Scientist: The target is a DUF218 domain-containing protein from Thioalkalivibrio: MLLVIGLLLSYSLSTPVFSYALMKPLQEGFAPPDDNQLADAQAIVVLGAGYRSGAEEFSGETVHDLALVRLRYAAYLHHRTGLPVMVSGGGPEERVPEADYMAEVLKEYGVHPILREPNARDTWGNARHSAEQLHAEGIERVALVSHAHHMPRATWSFERAGLEIIPAPTGAYVPRDNGWSLEGFRPQASAVWASWLALHEYWGMAWYRWQYGPE

The starting binder is a 68-residue minibinder: HHHHDDEITLQMAPNLFILMAFAAAGKLTKERAEKIQEVLEEHDPEKIASVLSEVVQEVLEEIAEHHH

Structure prediction before any mutation:
Amino acid sequence: MLLVIGLLLSYSLSTPVFSYALMKPLQEGFAPPDDNQLADAQAIVVLGAGYRSGAEEFSGETVHDLALVRLRYAAYLHHRTGLPVMVSGGGPEERVPEADYMAEVLKEYGVHPILREPNARDTWGNARHSAEQLHAEGIERVALVSHAHHMPRATWSFERAGLEIIPAPTGAYVPRDNGWSLEGFRPQASAVWASWLALHEYWGMAWYRWQYGPE
Amino acid sequence: HHHHDDEITLQMAPNLFILMAFAAAGKLTKERAEKIQEVLEEHDPEKIASVLSEVVQEVLEEIAEHHH
Repeated sequence: MLLVIGLLLSYSLSTPVFSYALMKPLQEGFAPPDDNQLADAQAIVVLGAGYRSGAEEFSGETVHDLALVRLRYAAYLHHRTGLPVMVSGGGPEERVPEADYMAEVLKEYGVHPILREPNARDTWGNARHSAEQLHAEGIERVALVSHAHHMPRATWSFERAGLEIIPAPTGAYVPRDNGWSLEGFRPQASAVWASWLALHEYWGMAWYRWQYGPE
Repeated sequence: HHHHDDEITLQMAPNLFILMAFAAAGKLTKERAEKIQEVLEEHDPEKIASVLSEVVQEVLEEIAEHHH
């Protein structure tokens, strides 16, 4: 019984049909902003998504591929708007903050100026520390760049920290035919990864409601 | 887009699903929920795998003991 349930669960979480069923509710409330929405933004904030180790071409360590997806979109928005870009991402004390690597990527994309928030340990920390720095600069309204699946928790956190948010989602997971194809029932590494990312967000939202309660 | 660290982490998707089910059923203590939350924010795949597996096993063993 338990072995069969475990195999069925693992199979389900590995397929685009099921992984999209998890991802869709997280993503569907957030569309990329148009120029009218961006016109009111005073800065772009882009959230880190971890590290990539073993990056010998970059002296051992750089941003995770998820973060690179976000940084490219932030650079795109920067060149369309001229807005300053804040990179937000920390790490353990003995490790180079994510924000430092993120800033190097944005410099390669020709972004200037770049603001750094290097102290955050989680999404709430990103929100609090970014809001403190931005308010000190007189900035209250930002375009928030992150993955579409992360937008519910990210926007909630940043709004609670006192910023007005224009969601700027990227990297949405949308499999062919919303997963309803022959390939949508076949196990795929990308679907397992999507399932993990979605579950992490559902856990994080439940945790935030548990700790902070609904408003 | 994944690499070696991601492969360890993504293998934990079933464990995270089970832990969410335990939480919904009232089977997670506050201490265990805090431990899970802390490790998920550390971005350390091996520590994530170790902690999630450990908590799943601990709760399953407790459930099995209450069936005596």

Where do they meet?

Colleague: The binder's three helices meet a largely helical, nonpolar surface that includes the target's Leu9, Val192, Trp196, Leu199, Trp203 and Trp207. All structures and outcomes here are computed predictions, not measurements.

Scientist: In the binder's second helix, Ala33 touches target Trp203 and Trp210, and Ile36 touches Trp203. What do A33N and I36M do together?

Colleague: They are predicted to be severely damaging, leaving no reliable pose. A polar amide may suit the tryptophans poorly, or methionine may fit less snugly; either could be responsible.

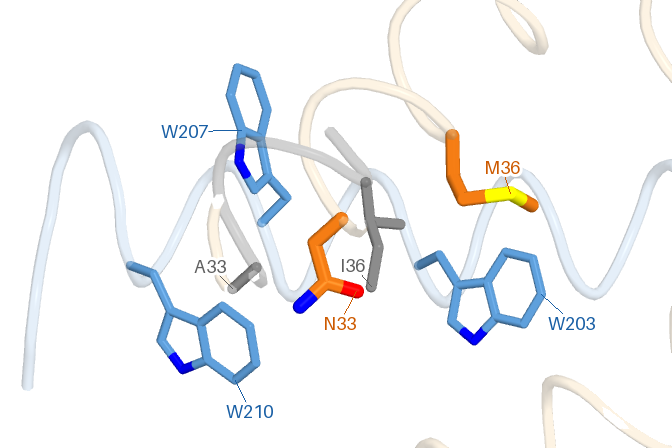
A33N and I36M by target Trp203, Trp207 and Trp210, with old side chains gray, new ones orange and target residues blue. Dashes in these pictures mark polar contacts in a single prediction; the discussion ignores those that don't recur across predictions.

Scientist: Binder Gln37 hydrogen-bonds to target Trp203 and rests on Trp207. What about Q37H?

Colleague: That is expected to hurt. Histidine bonds to Trp207 instead, suggesting that the Trp203 bond is more useful.

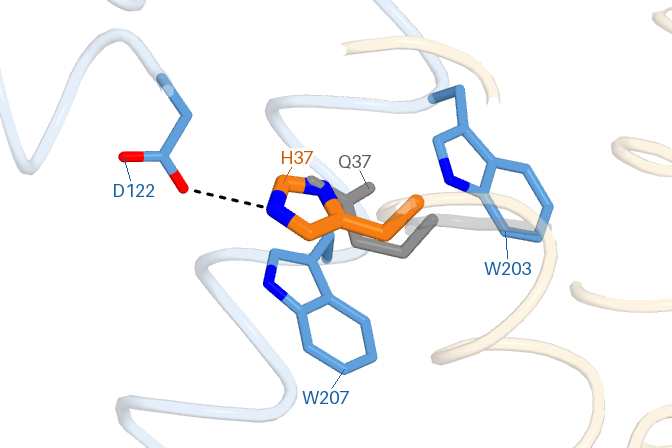
Q37H with target Asp122, Trp203 and Trp207.

Scientist: In the first helix, Asp6 hydrogen-bonds to target His64 and touches Trp193. And D6Y?

Colleague: It is predicted to be advantageous, and becomes the best design so far. Tyrosine trades those contacts for target Ala189 and Val192, and binder Thr9 also reaches Val192. Covering this nonpolar patch probably outweighs the lost bond.

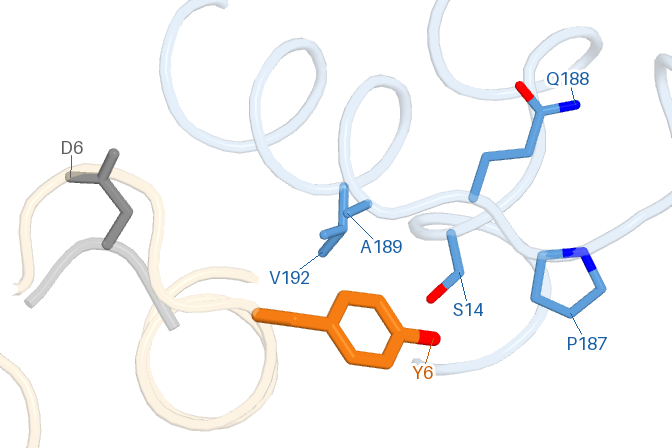
D6Y near target Ala189 and Val192, with the old binder superimposed on the new pose.

Scientist: Keeping Tyr6, the next mutant has L10S and E34V. Leu10 lies against target Val192, and Glu34 against Trp207.

Colleague: The pair is predicted to be tolerated, without gain, and is not kept. Serine only grazes target Ser10 and Val192, while valine still meets Trp207. Neither original side chain seems essential, though opposing effects could cancel.

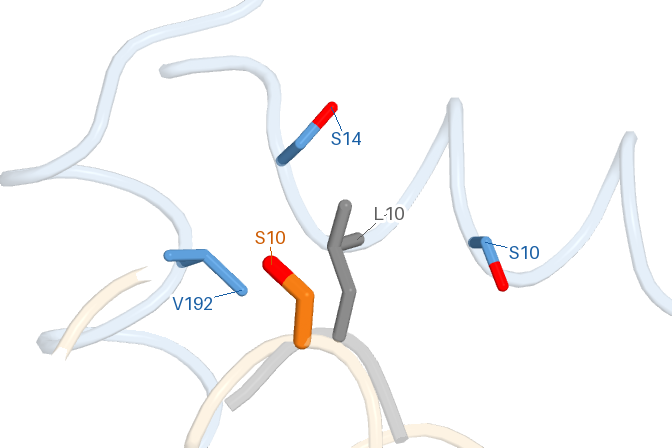
L10S with target Ser10, Ser14 and Val192.

Scientist: What about P14Q with M20L? Pro14 contacts target Leu9, Ser10 and Leu13; Met20 contacts Tyr202 and Trp203.

Colleague: These are expected to help, and both join Tyr6 in the best design so far. Gln14 retains Leu9 and hydrogen-bonds to target Ser10 and the Gly6 backbone. Leu20 adds Leu199 to methionine's partners. New bonds, fuller packing or removing a proline from a helix could each contribute.

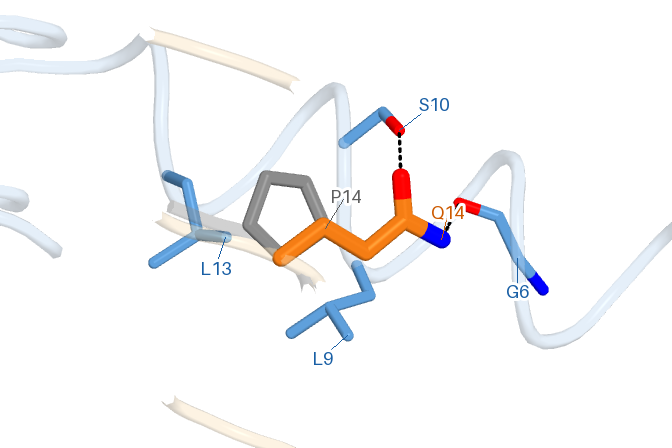
P14Q with target Gly6, Leu9, Ser10 and Leu13.

Scientist: Binder Leu10 now touches target Ser10 and Val192, and Ile36 sits on Trp203. How do L10I and I36R fare?

Colleague: They are expected to hurt badly, and no dependable pose emerges. Burying arginine's charge is a plausible cause, as both mutants replacing Ile36 lose the pose, but neither changes it alone.

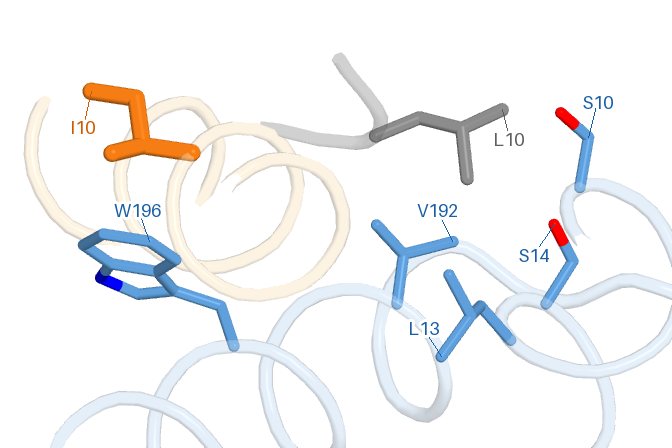
L10I near target Ser10 and Val192, with the mutant overlaid on the earlier design's pose.

Scientist: Ala33 currently meets target Trp203, Trp207 and Trp210. What does A33L do?

Colleague: The prediction is neutral, so alanine stays. Leucine touches Trp203 and Trp210 but not Trp207. There seems to be room for a larger nonpolar group, but no reward.

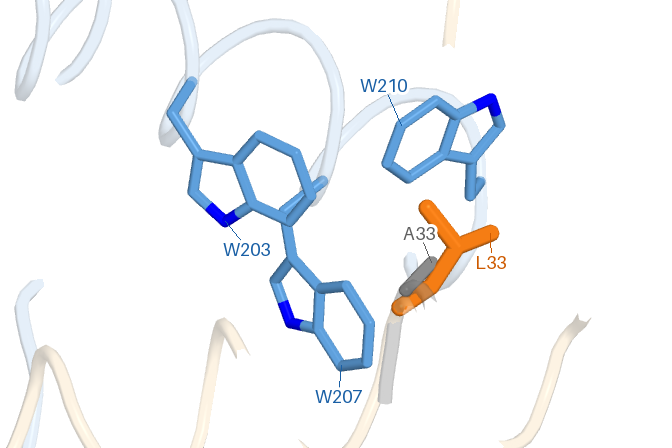
A33L with target Trp203, Trp207 and Trp210.

Scientist: And Q37Y, replacing the glutamine that bonds to target Trp203 and leans on Trp207?

Colleague: It is predicted to be damaging. Tyrosine bonds to target Asp122 and packs against Trp207 and Tyr208, yet, like histidine, loses the Trp203 bond. The new contacts apparently cannot compensate.

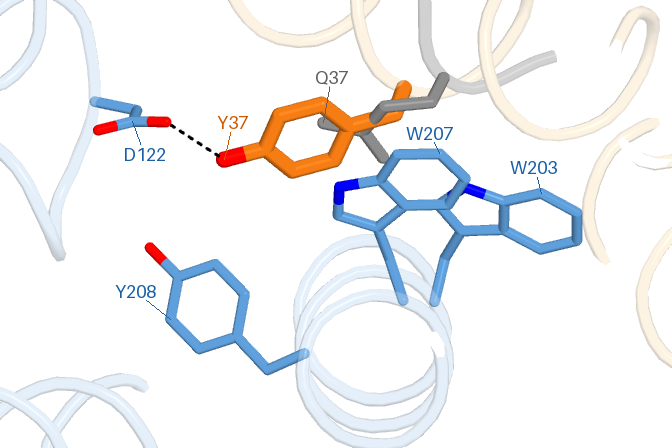
Q37Y with target Asp122, Trp203, Trp207 and Tyr208.

Scientist: Binder Tyr6 covers target Ala189 and Val192. What happens with Y6F?

Colleague: Little change is expected, and tyrosine remains. Phenylalanine covers the same residues, implying that the ring matters more than the hydroxyl.

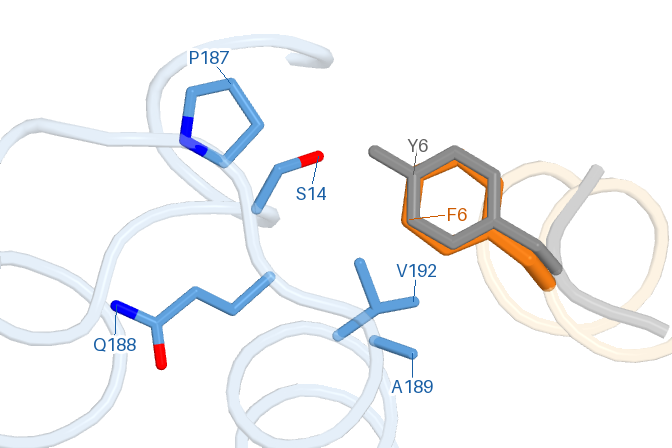
Y6F near target Ala189 and Val192.

Scientist: Glu7, in the first helix, makes no lasting contact with the target. What about E7L?

Colleague: The swap is predicted to be tolerated, no more, and is set aside. Leucine finds no steady partner either, which probably explains it.

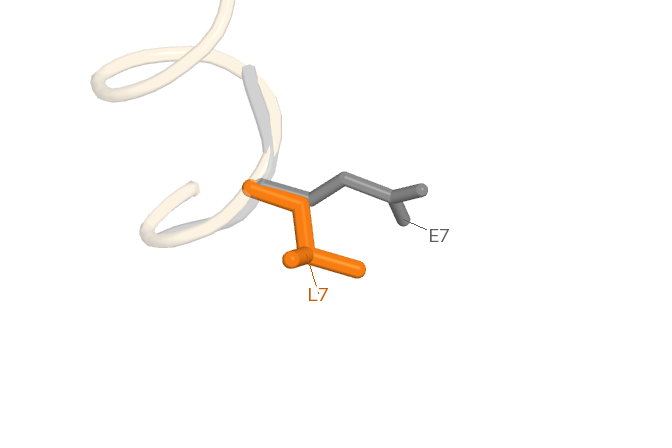
E7L, with no target residue near enough to draw.

Scientist: Binder Phe17 nestles against target Leu9, Phe18 and Leu199. And F17Y?

Colleague: It is expected neither to help nor to hurt, so Phe17 stays. Tyrosine keeps those partners, and its hydroxyl appears to be accommodated.

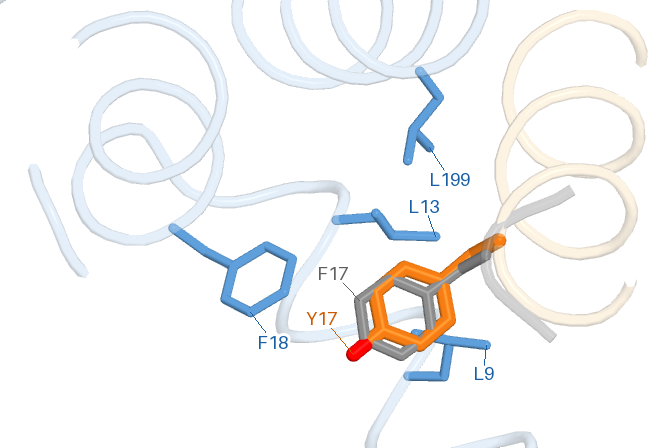
F17Y with target Leu9, Leu13, Phe18 and Leu199.

Scientist: Next come A13F and K30M. Ala13 faces target Trp196, while Lys30, in the second helix, has no stable target contact.

Colleague: Together they are predicted to be highly damaging, with no trustworthy pose. A bulky ring may not fit where alanine meets Trp196, although K30M cannot be excluded.

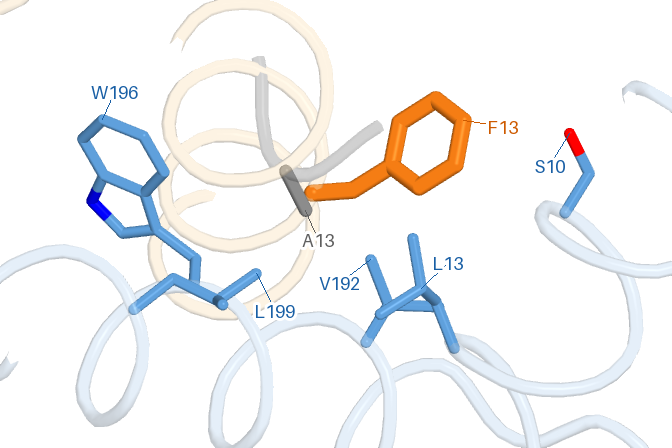
A13F near target Val192, Trp196 and Leu199, with the mutant placed on the earlier design's pose.

Scientist: What of E34A with L52V? Glu34 touches target Trp207, and Leu52, in the third helix, touches Trp196.

Colleague: This mutant is expected to hurt. Alanine still meets Trp207, but valine falls short of Trp196, and binder Leu20 loses Leu199. Looser packing is a likely cause, though the mutations are not separated.

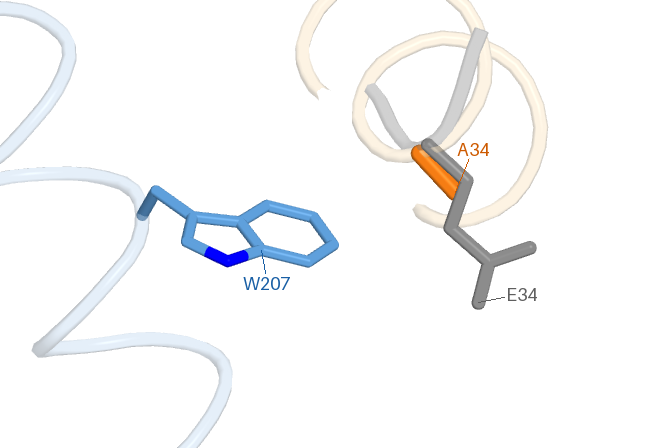
E34A with target Trp207.

Scientist: How about Q37S, again at the glutamine that bonds to target Trp203 and contacts Trp207?

Colleague: Serine is predicted to be tolerated, without displacing glutamine. It preserves both interactions, with some contacts shifting elsewhere. Alongside histidine and tyrosine, this suggests the Trp203 bond matters, although their ring bulk could also count against them.

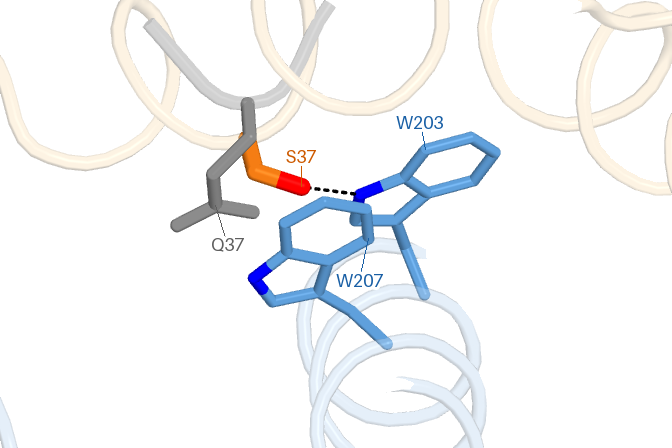
Q37S with target Trp203 and Trp207.

Scientist: And A33I, where alanine lies among target Trp203, Trp207 and Trp210?

Colleague: No real difference is predicted, and Ala33 is retained. Isoleucine touches the same tryptophans; as with leucine, extra bulk seems to add nothing.

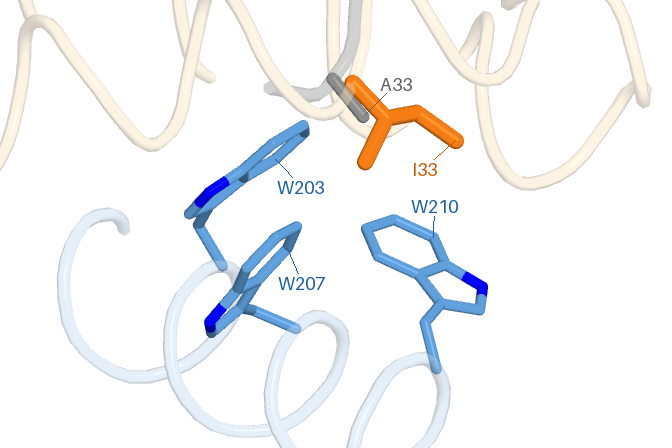
A33I with target Trp203, Trp207 and Trp210.

Scientist: Binder Leu16 contacts target Trp196, Leu199 and Trp203, and Leu52 contacts Trp196. What do L16E and L52F do?

Colleague: The combination is predicted to be damaging. Both keep their partners, and glutamate adds a hydrogen bond to the target's His200 backbone. That may not repay burying a charge, though Phe52 could also crowd the site.

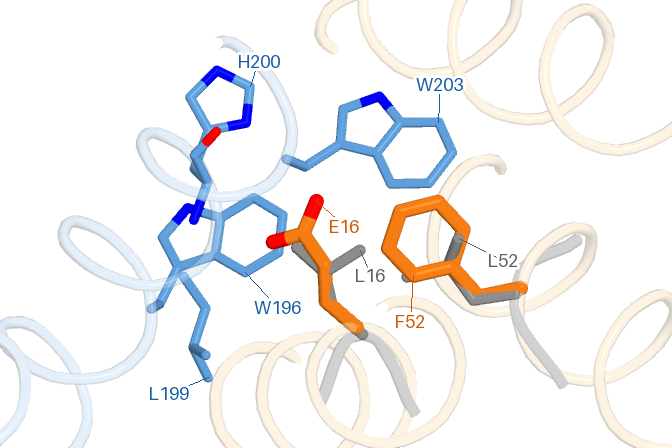
L16E and L52F with target Trp196, Leu199, His200 and Trp203.

Scientist: What about L16F, at that same leucine, with L20G? Leu20 rests on target Leu199, Tyr202 and Trp203.

Colleague: Expect these to hurt greatly. Phenylalanine adds target His200 to leucine's contacts, but glycine holds none, and binder Ala23 loses Trp210. Glycine probably leaves a cavity and weakens the helix, though Phe16 may share the blame.

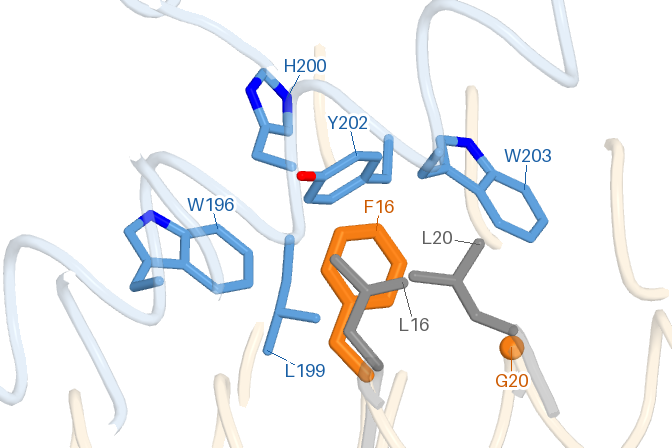
L16F and L20G with target Trp196, Leu199, His200, Tyr202 and Trp203.

Scientist: Which design is best overall?

Colleague: The one carrying D6Y, P14Q and M20L, predicted to be far better than the start, with a confidently modelled interface: HHHHDYEITLQMAQNLFILLAFAAAGKLTKERAEKIQEVLEEHDPEKIASVLSEVVQEVLEEIAEHHH

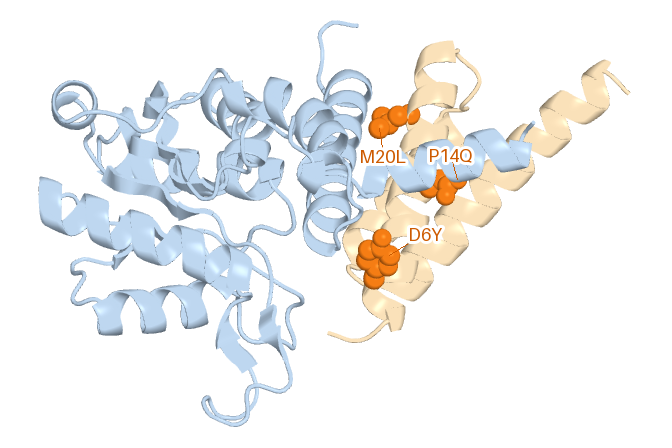
The final complex, with the target pale blue, the binder pale orange and side chains changed from the start as orange spheres.

Scientist: So what does this target want from a binder?

Colleague: The predictions favor nonpolar packing around its Trp196, Leu199 and Trp203, from binder Ala13, Leu16, Leu20, Ile36 and Leu52, though the evidence there comes from paired mutations. They favor an aromatic ring at binder position 6, over target Ala189 and Val192. Gln14, introduced with Leu20, supplies hydrogen bonds at target Gly6 and Ser10, and position 37 suits glutamine or serine bonded to Trp203. Position 17 accepts phenylalanine or tyrosine, and 33 accepts alanine, leucine or isoleucine.

They disfavor rings at 37. More tentatively, avoid charge at 16 or 36, bulk at 13, and shrinking the side chains at 20 or 52.